# Side-chain replacements in a minibinder against YbeY

The target was endoribonuclease YbeY from *Clostridioides difficile*.

Target sequence: MDLILDDRQDKLEVSEELIEKIKDIIIECLDYEGYDDNYEVSLSFVDNKEIHELNREYRGVDRVTDVLSFPLLSDDFEDVELEEESLGDIVVSLERALEQSIEYNHSFEREVCFLICHSMFHLLGYDHDTDENTKEMREKEEHILNKLNITRE

Starting binder sequence: MSKEEIKKLWYRIGGKIYRARRMYRRLDELLEGKGSPEEREALREYYAALIARLKAIAEKYRALLEQ

Co-folded model of the target and the binder:
Amino acid sequence: MDLILDDRQDKLEVSEELIEKIKDIIIECLDYEGYDDNYEVSLSFVDNKEIHELNREYRGVDRVTDVLSFPLLSDDFEDVELEEESLGDIVVSLERALEQSIEYNHSFEREVCFLICHSMFHLLGYDHDTDENTKEMREKEEHILNKLNITRE
Amino acid sequence: MSKEEIKKLWYRIGGKIYRARRMYRRLDELLEGKGSPEEREALREYYAALIARLKAIAEKYRALLEQ
């Protein structure tokens, strides 16, 4: 597994420990779903201003969001020409993650881990377009986070 | 095609644009001091052309959504 990390914000520090947890989450999501670990994942940390601009440009939604996910595996395998397959891109607003951690009474690090886990299942093709799909996704997310001792409480 | 289907295609194209822009930025970093001048220019032209084509496609879908 290859993590391409691009920290484009200056509001919050990201510890080496948190980065290692993020890598563990990515590997565990791939393993849980039966994928090998020969994938590239791109992760960008941004602030509220940048993710607002991205959400407007790429989703047509003129407001801040916590995360944007750009899956690539939804394409046919005929379009994959890289030496390693790219799973897609995750963009997280660390500023929004902090705001949400306060609102939900969680640590900042735990909120970031949840957003990464959530985004990984989107990159793997899961969607919460129905109540059944939303429940399935939440169960998978809870399984991963509990296994890595990153609990909601 | 329904508007829901057009929106999903627009979303997919957006993802391809985002990735192509990221690769273009990485080329500047990866090509520093490496490869021939011709190889570096060809890769830049490839991604620039790819981004332009994808943006043209995205605009077509966006225009359909506004109908």

All structures and binding outcomes described here were computed, and none was measured.

## The middle of helix 1

Introduced into the starting binder, R22K produced a predicted loss in binding. R22 had hydrogen-bonded to target S42 and formed a salt bridge with target D89. Lysine kept the hydrogen bond and touched target D6 but lost the bridge, and may have fitted this strand surface less well. The starting design was retained.

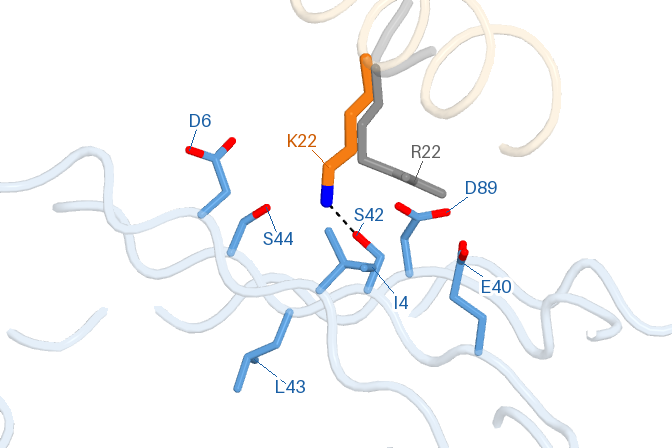
R22K near target D6, S42 and D89, with the old side chain gray, the new one orange and target residues blue. Only one of the repeated predictions is pictured each time, with dashes for its possible hydrogen bonds; a bond that most other predictions lack is treated as absent in the text.

The computed effect of Y11L was unfavorable, and it was discarded. Both tyrosine and leucine lay against target R59, and binder K16 gained contact with target F77, so the contacts did not explain the loss.

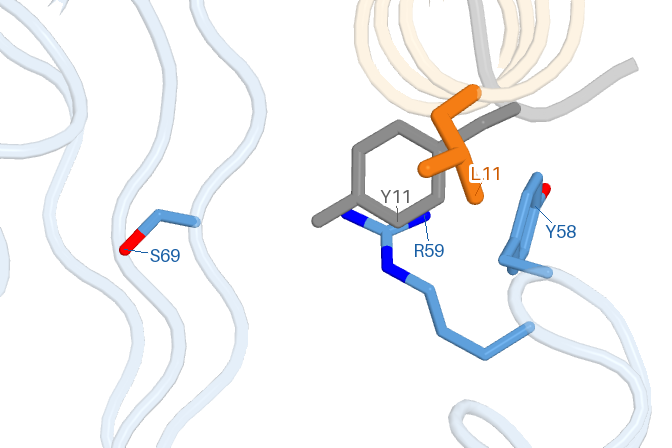
Y11L beside target Y58, R59 and S69.

With K7Y and M23K made together, binding was predicted to improve. Neither original residue had a steady target contact. Y7 hydrogen-bonded to the backbone of target R59, while K23 paired its positive charge with target E84. Binder Y11 also gained packing against target Y58 and F70. Either replacement could have been responsible, and both were carried forward.

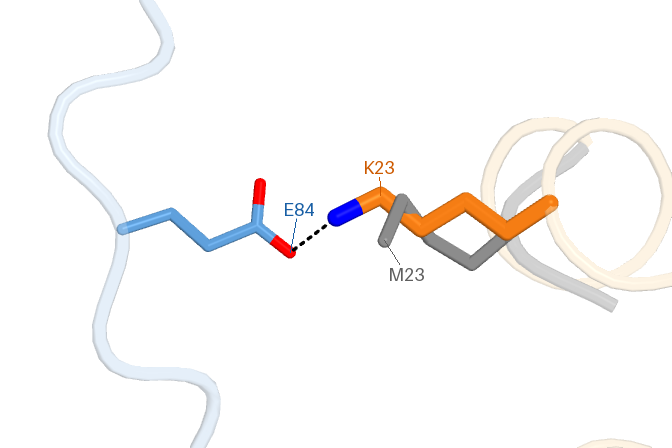
M23K beside target E84.

R19H was flagged by the prediction as a possible affinity gain. Histidine preserved arginine's packing against target L72 and L82 and added hydrogen bonds to target E84 and D89, while binder R22 and K23 gained salt bridges to target E40. A compact polar ring plausibly suited this mix of leucines and carboxylates. The mutant became the best design so far.

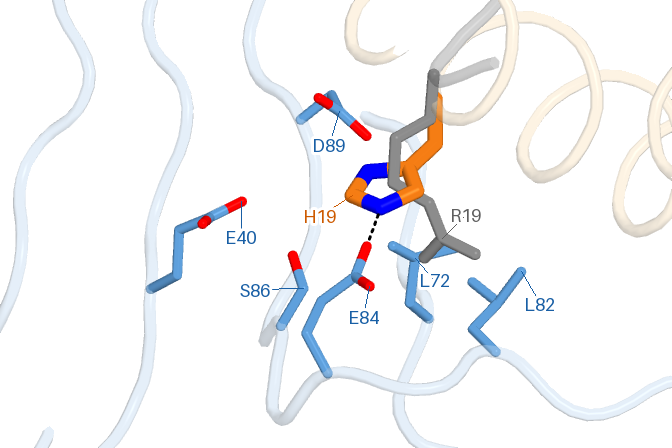
R19H among target L72, L82, E84 and D89.

The binder was next changed by R25N, with no net effect on modelled binding. Asparagine gave up a salt bridge to target D6 but also removed a positive charge near target R8, and these effects may have cancelled. R25 was retained.

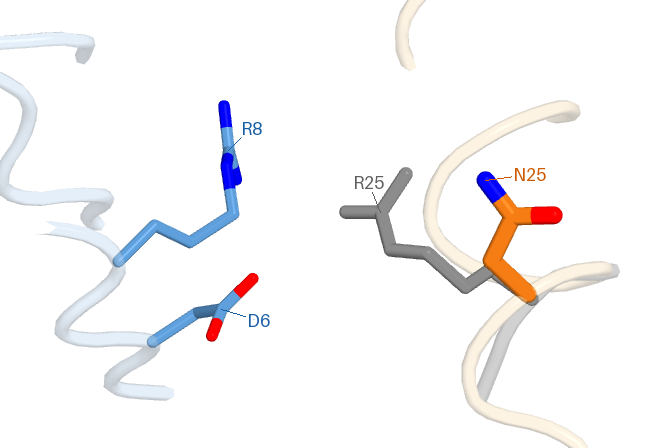
R25N near target D6 and R8.

Introduced into the best design so far, H19R, R22T and R53E produced a predicted loss in binding. R19 exchanged histidine's hydrogen bonds for salt bridges to target E83 and D89. T22 lost the contacts with target E40, S42 and D89. On helix 2, E53 lost a hydrogen bond to the backbone of target D79 and put negative charge near an acidic loop. The individual effects could not be separated, and the mutant was dropped.

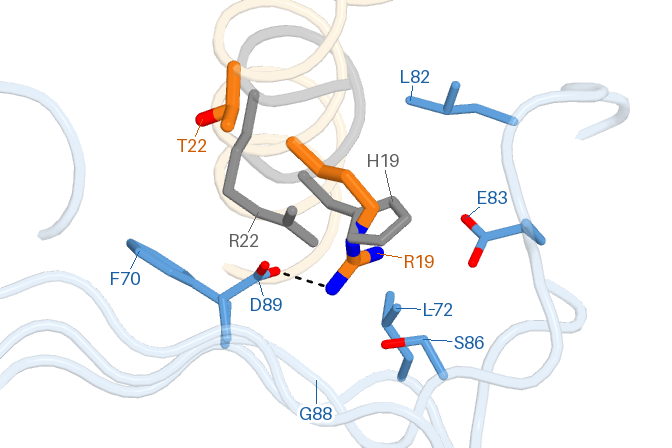
H19R and R22T with target L72, E83 and D89.

## The hydrophobic patch and the interface edges

The paired replacements S2T and Y18F were computed to be neutral for binding. Binder position 2, in a loop, made no steady contact with either side chain. F18 lost the hydrogen bond to target S44 but stayed against target L54, Y58, F70, D89 and V91, suggesting that the ring mattered more than its hydroxyl. Neither replacement was kept.

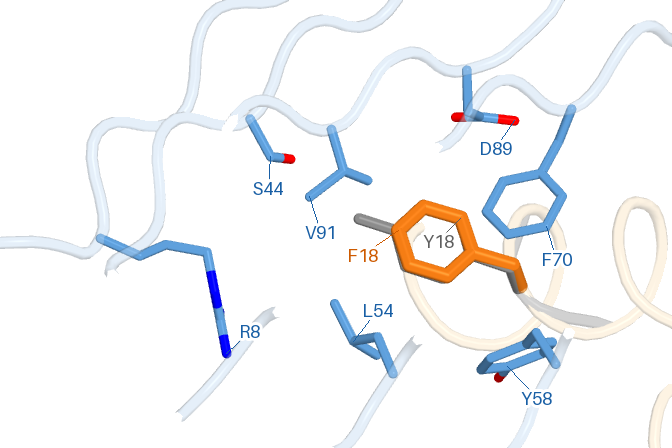
Y18F among target S44, L54, Y58, F70 and V91.

With Y47R, binding was expected to remain about the same. Y47, on helix 2, had only grazed target E84, and arginine found no steady partner despite its complementary charge. Elsewhere, binder Y61 gained contact with target E78, while the salt bridges to target E40 disappeared. The mutant was not adopted.

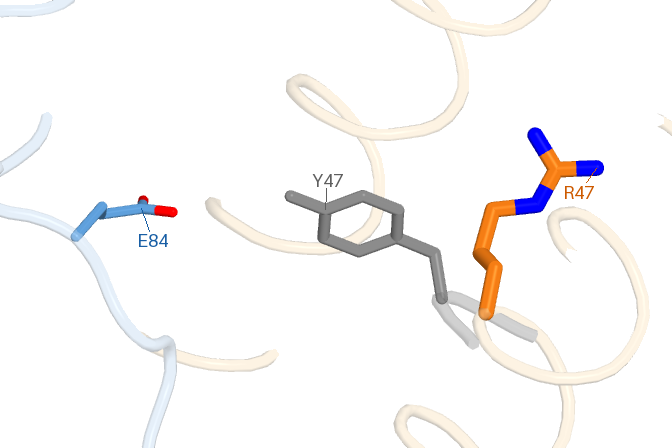
Y47R near target E84.

Y18F alone registered as probably making no difference to predicted affinity. The ring again held its place on the largely hydrophobic patch without bonding to target S44, supporting the inference that the hydroxyl was dispensable. Y18 stayed.

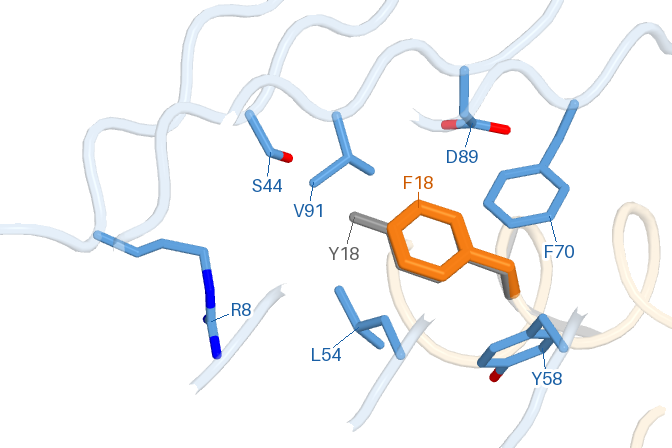
Y18F with target S44, Y58, F70 and D89.

The binder was then altered by R26M, and no net change in predicted binding followed. R26, on helix 1, had lacked a steady contact, whereas methionine rested against target I4 and D6. This extra packing was apparently insufficient by itself, and the mutant was set aside.

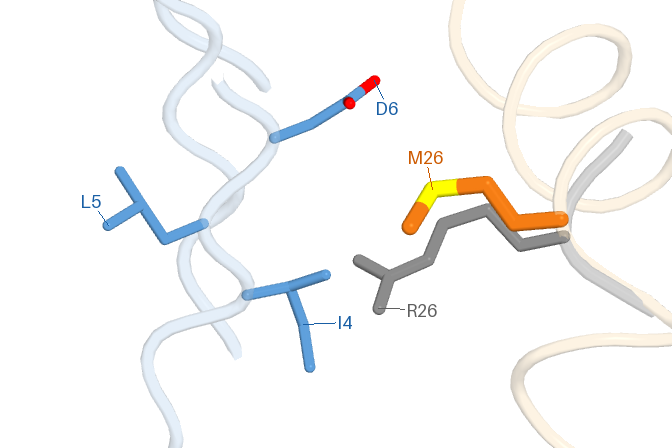
R26M beside target I4, L5 and D6.

Added together to the best design so far, Y11M, R26M and Y47R produced a predicted gain in binding. M11 kept contact with target R59 but lost tyrosine's packing against target Y58 and F70 and its hydrogen bond to the backbone of target S69. M26 again met target I4 and D6, and R47 had no steady partner. Binder R12 gained a salt bridge to target D75, and binder K16 gained hydrogen bonds to the backbone of target D75 and V80.

Closer engagement of this loop may have outweighed the losses. R26M and Y47R had each been neutral, but Y11M was not tested alone, so the gain could be credited only to the combination. All three were carried forward.

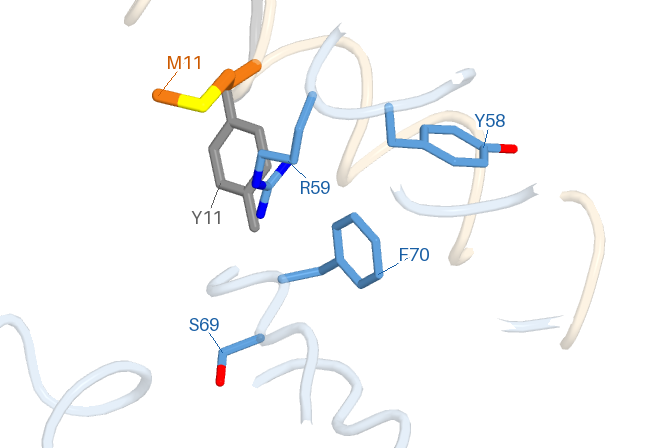
Y11M with target Y58, R59, S69 and F70.

## The target's acidic loop

The modelled effect of R53A was unfavorable for binding. R53 had reached from helix 2 to hydrogen-bond with the backbone of target E78 and D79 and lie against target V80. Alanine did neither, and binder K16 also lost its bonds to the target backbone, suggesting that arginine helped hold the loop in place. R53 was retained.

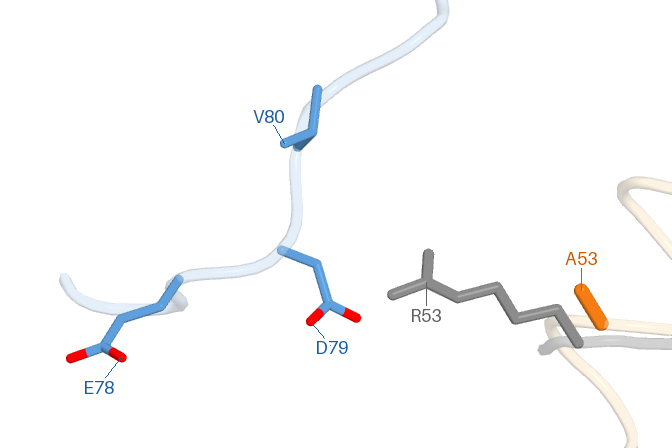
R53A near target E78, D79 and V80.

With A20P, binding was predicted to be compromised. Both residues only brushed target L82, but binder R12 and K16 lost their bonds to target D75. Proline lacks the amide hydrogen needed within a helix and may have distorted helix 1. The mutant was discarded.

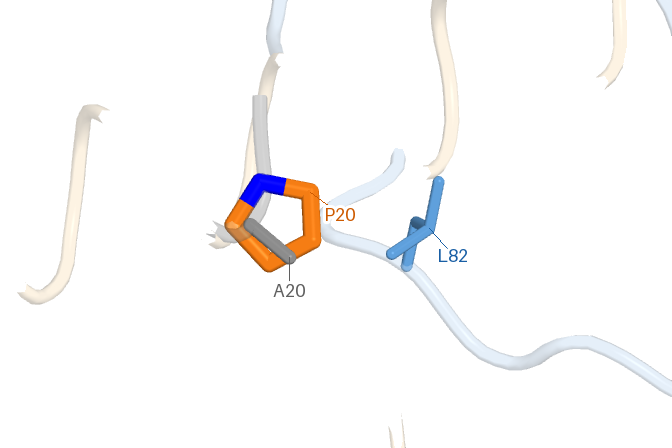
A20P beside target L82.

The combination of R12Y, G14A and K16V was flagged for a large predicted loss of affinity. Y12 lay against target L72, S74 and F77, V16 kept only the contact with target L82, and A14 made glancing contacts around target Y58. The salt bridges to target D75 and the hydrogen bonds from K16 vanished, and the binder shifted on the target. Removing positive charge beside the acidic loop was a plausible cause, although crowding by A14 could not be excluded. None was kept.

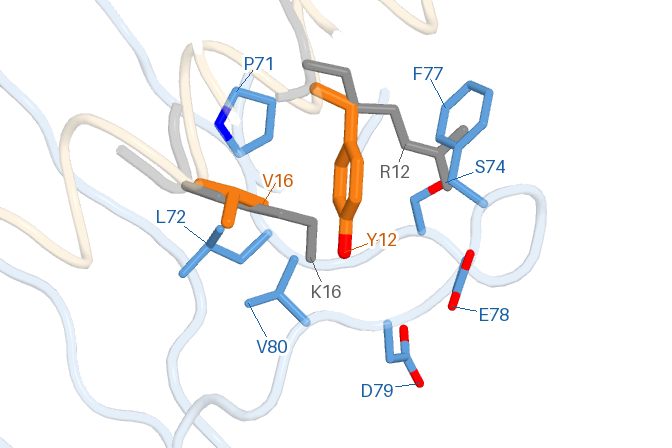
R12Y and K16V with target L72, S74, F77 and V80.

## The target's strands and flanking surfaces

The binder was changed by R22L, and an enhancement of predicted binding followed. Leucine stayed against target S42 while giving up the hydrogen bond to it and the salt bridge to target D89. Binder K23 regained its bridge to target E40, and binder L30 reached target I4. Since lysine had fared worse than arginine, fit against the strand probably mattered more here than positive charge. This mutant became the best design so far.

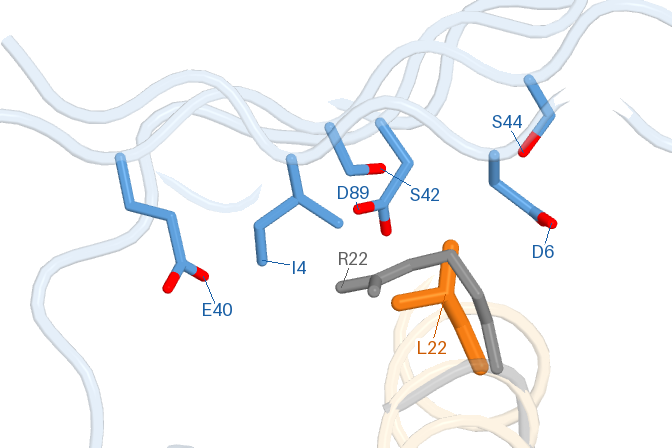
R22L with target I4, E40, S42 and D89.

Introduced into that design, R12V, L22T and Y61N produced a large predicted loss in binding. V12 still touched target D75 and F77 but could not form a salt bridge, and T22 only skimmed the surface around target S42. On helix 2, N61 lost tyrosine's packing against target F77 and E78 and its hydrogen bond to the latter. Any of these smaller side chains could have contributed, and the mutant was dropped.

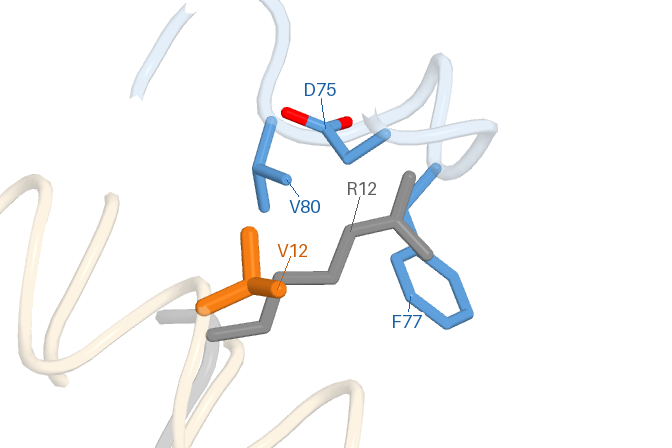
R12V near target D75, F77 and V80.

The computed effect of R21P was strongly unfavorable. R21 had formed a salt bridge with target E57 and a hydrogen bond with target Y58, both on a helix. The mutant could not be placed reliably on the target, so its contacts were unknown. Proline probably both removed these interactions and disrupted helix 1, and it was not kept.

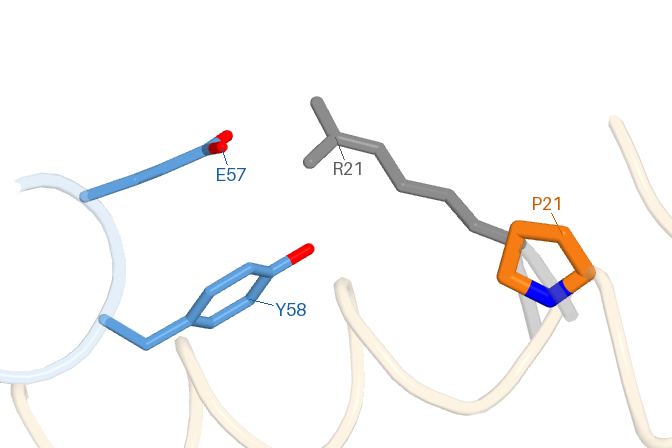
R21P laid onto the earlier design's pose, beside target E57 and Y58.

## The complete interface

The best design overall carried K7Y, Y11M, R19H, R22L, M23K, R26M and Y47R. It was predicted to bind far better than the starting binder, with a confidently modelled interface.

Final binder sequence: MSKEEIYKLWMRIGGKIYHARLKYRMLDELLEGKGSPEEREALREYRAALIARLKAIAEKYRALLEQ

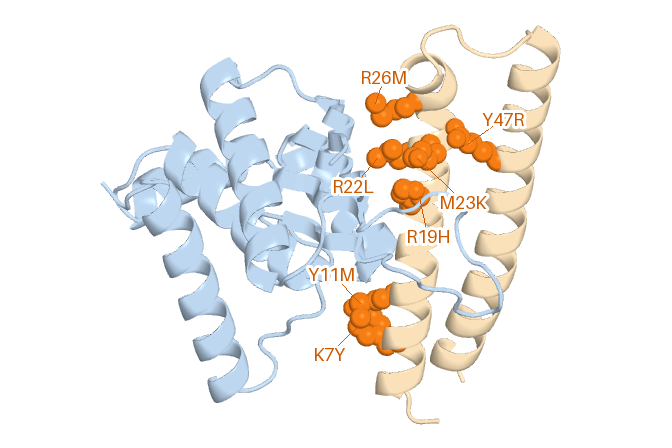
The final complex, with the target pale blue, the binder pale orange and side chains that differ from the start as orange spheres.

The predictions favored an intact helix 1 carrying most of the interface. At its center were an aromatic ring, tyrosine or phenylalanine, at binder position 18 against target L54, Y58, F70 and V91, histidine at 19 near target L72 and D89, and leucine at 22 over target S42. Binder R21 engaged target E57 and Y58. Binder Y7 and M11 near target R59, K23 near target E40 and E84, and M26 near target I4 were favored only as parts of combinations.

Along the target's acidic loop, the predictions favored long, positively charged side chains at binder positions 12, 16 and 53, with tyrosine at 61 against target F77 and E78, although only position 53 was tested alone. They disfavored proline within helix 1, leucine at 11, lysine at 22, and combinations that placed threonine at 22 or stripped positive charge from the residues facing the loop.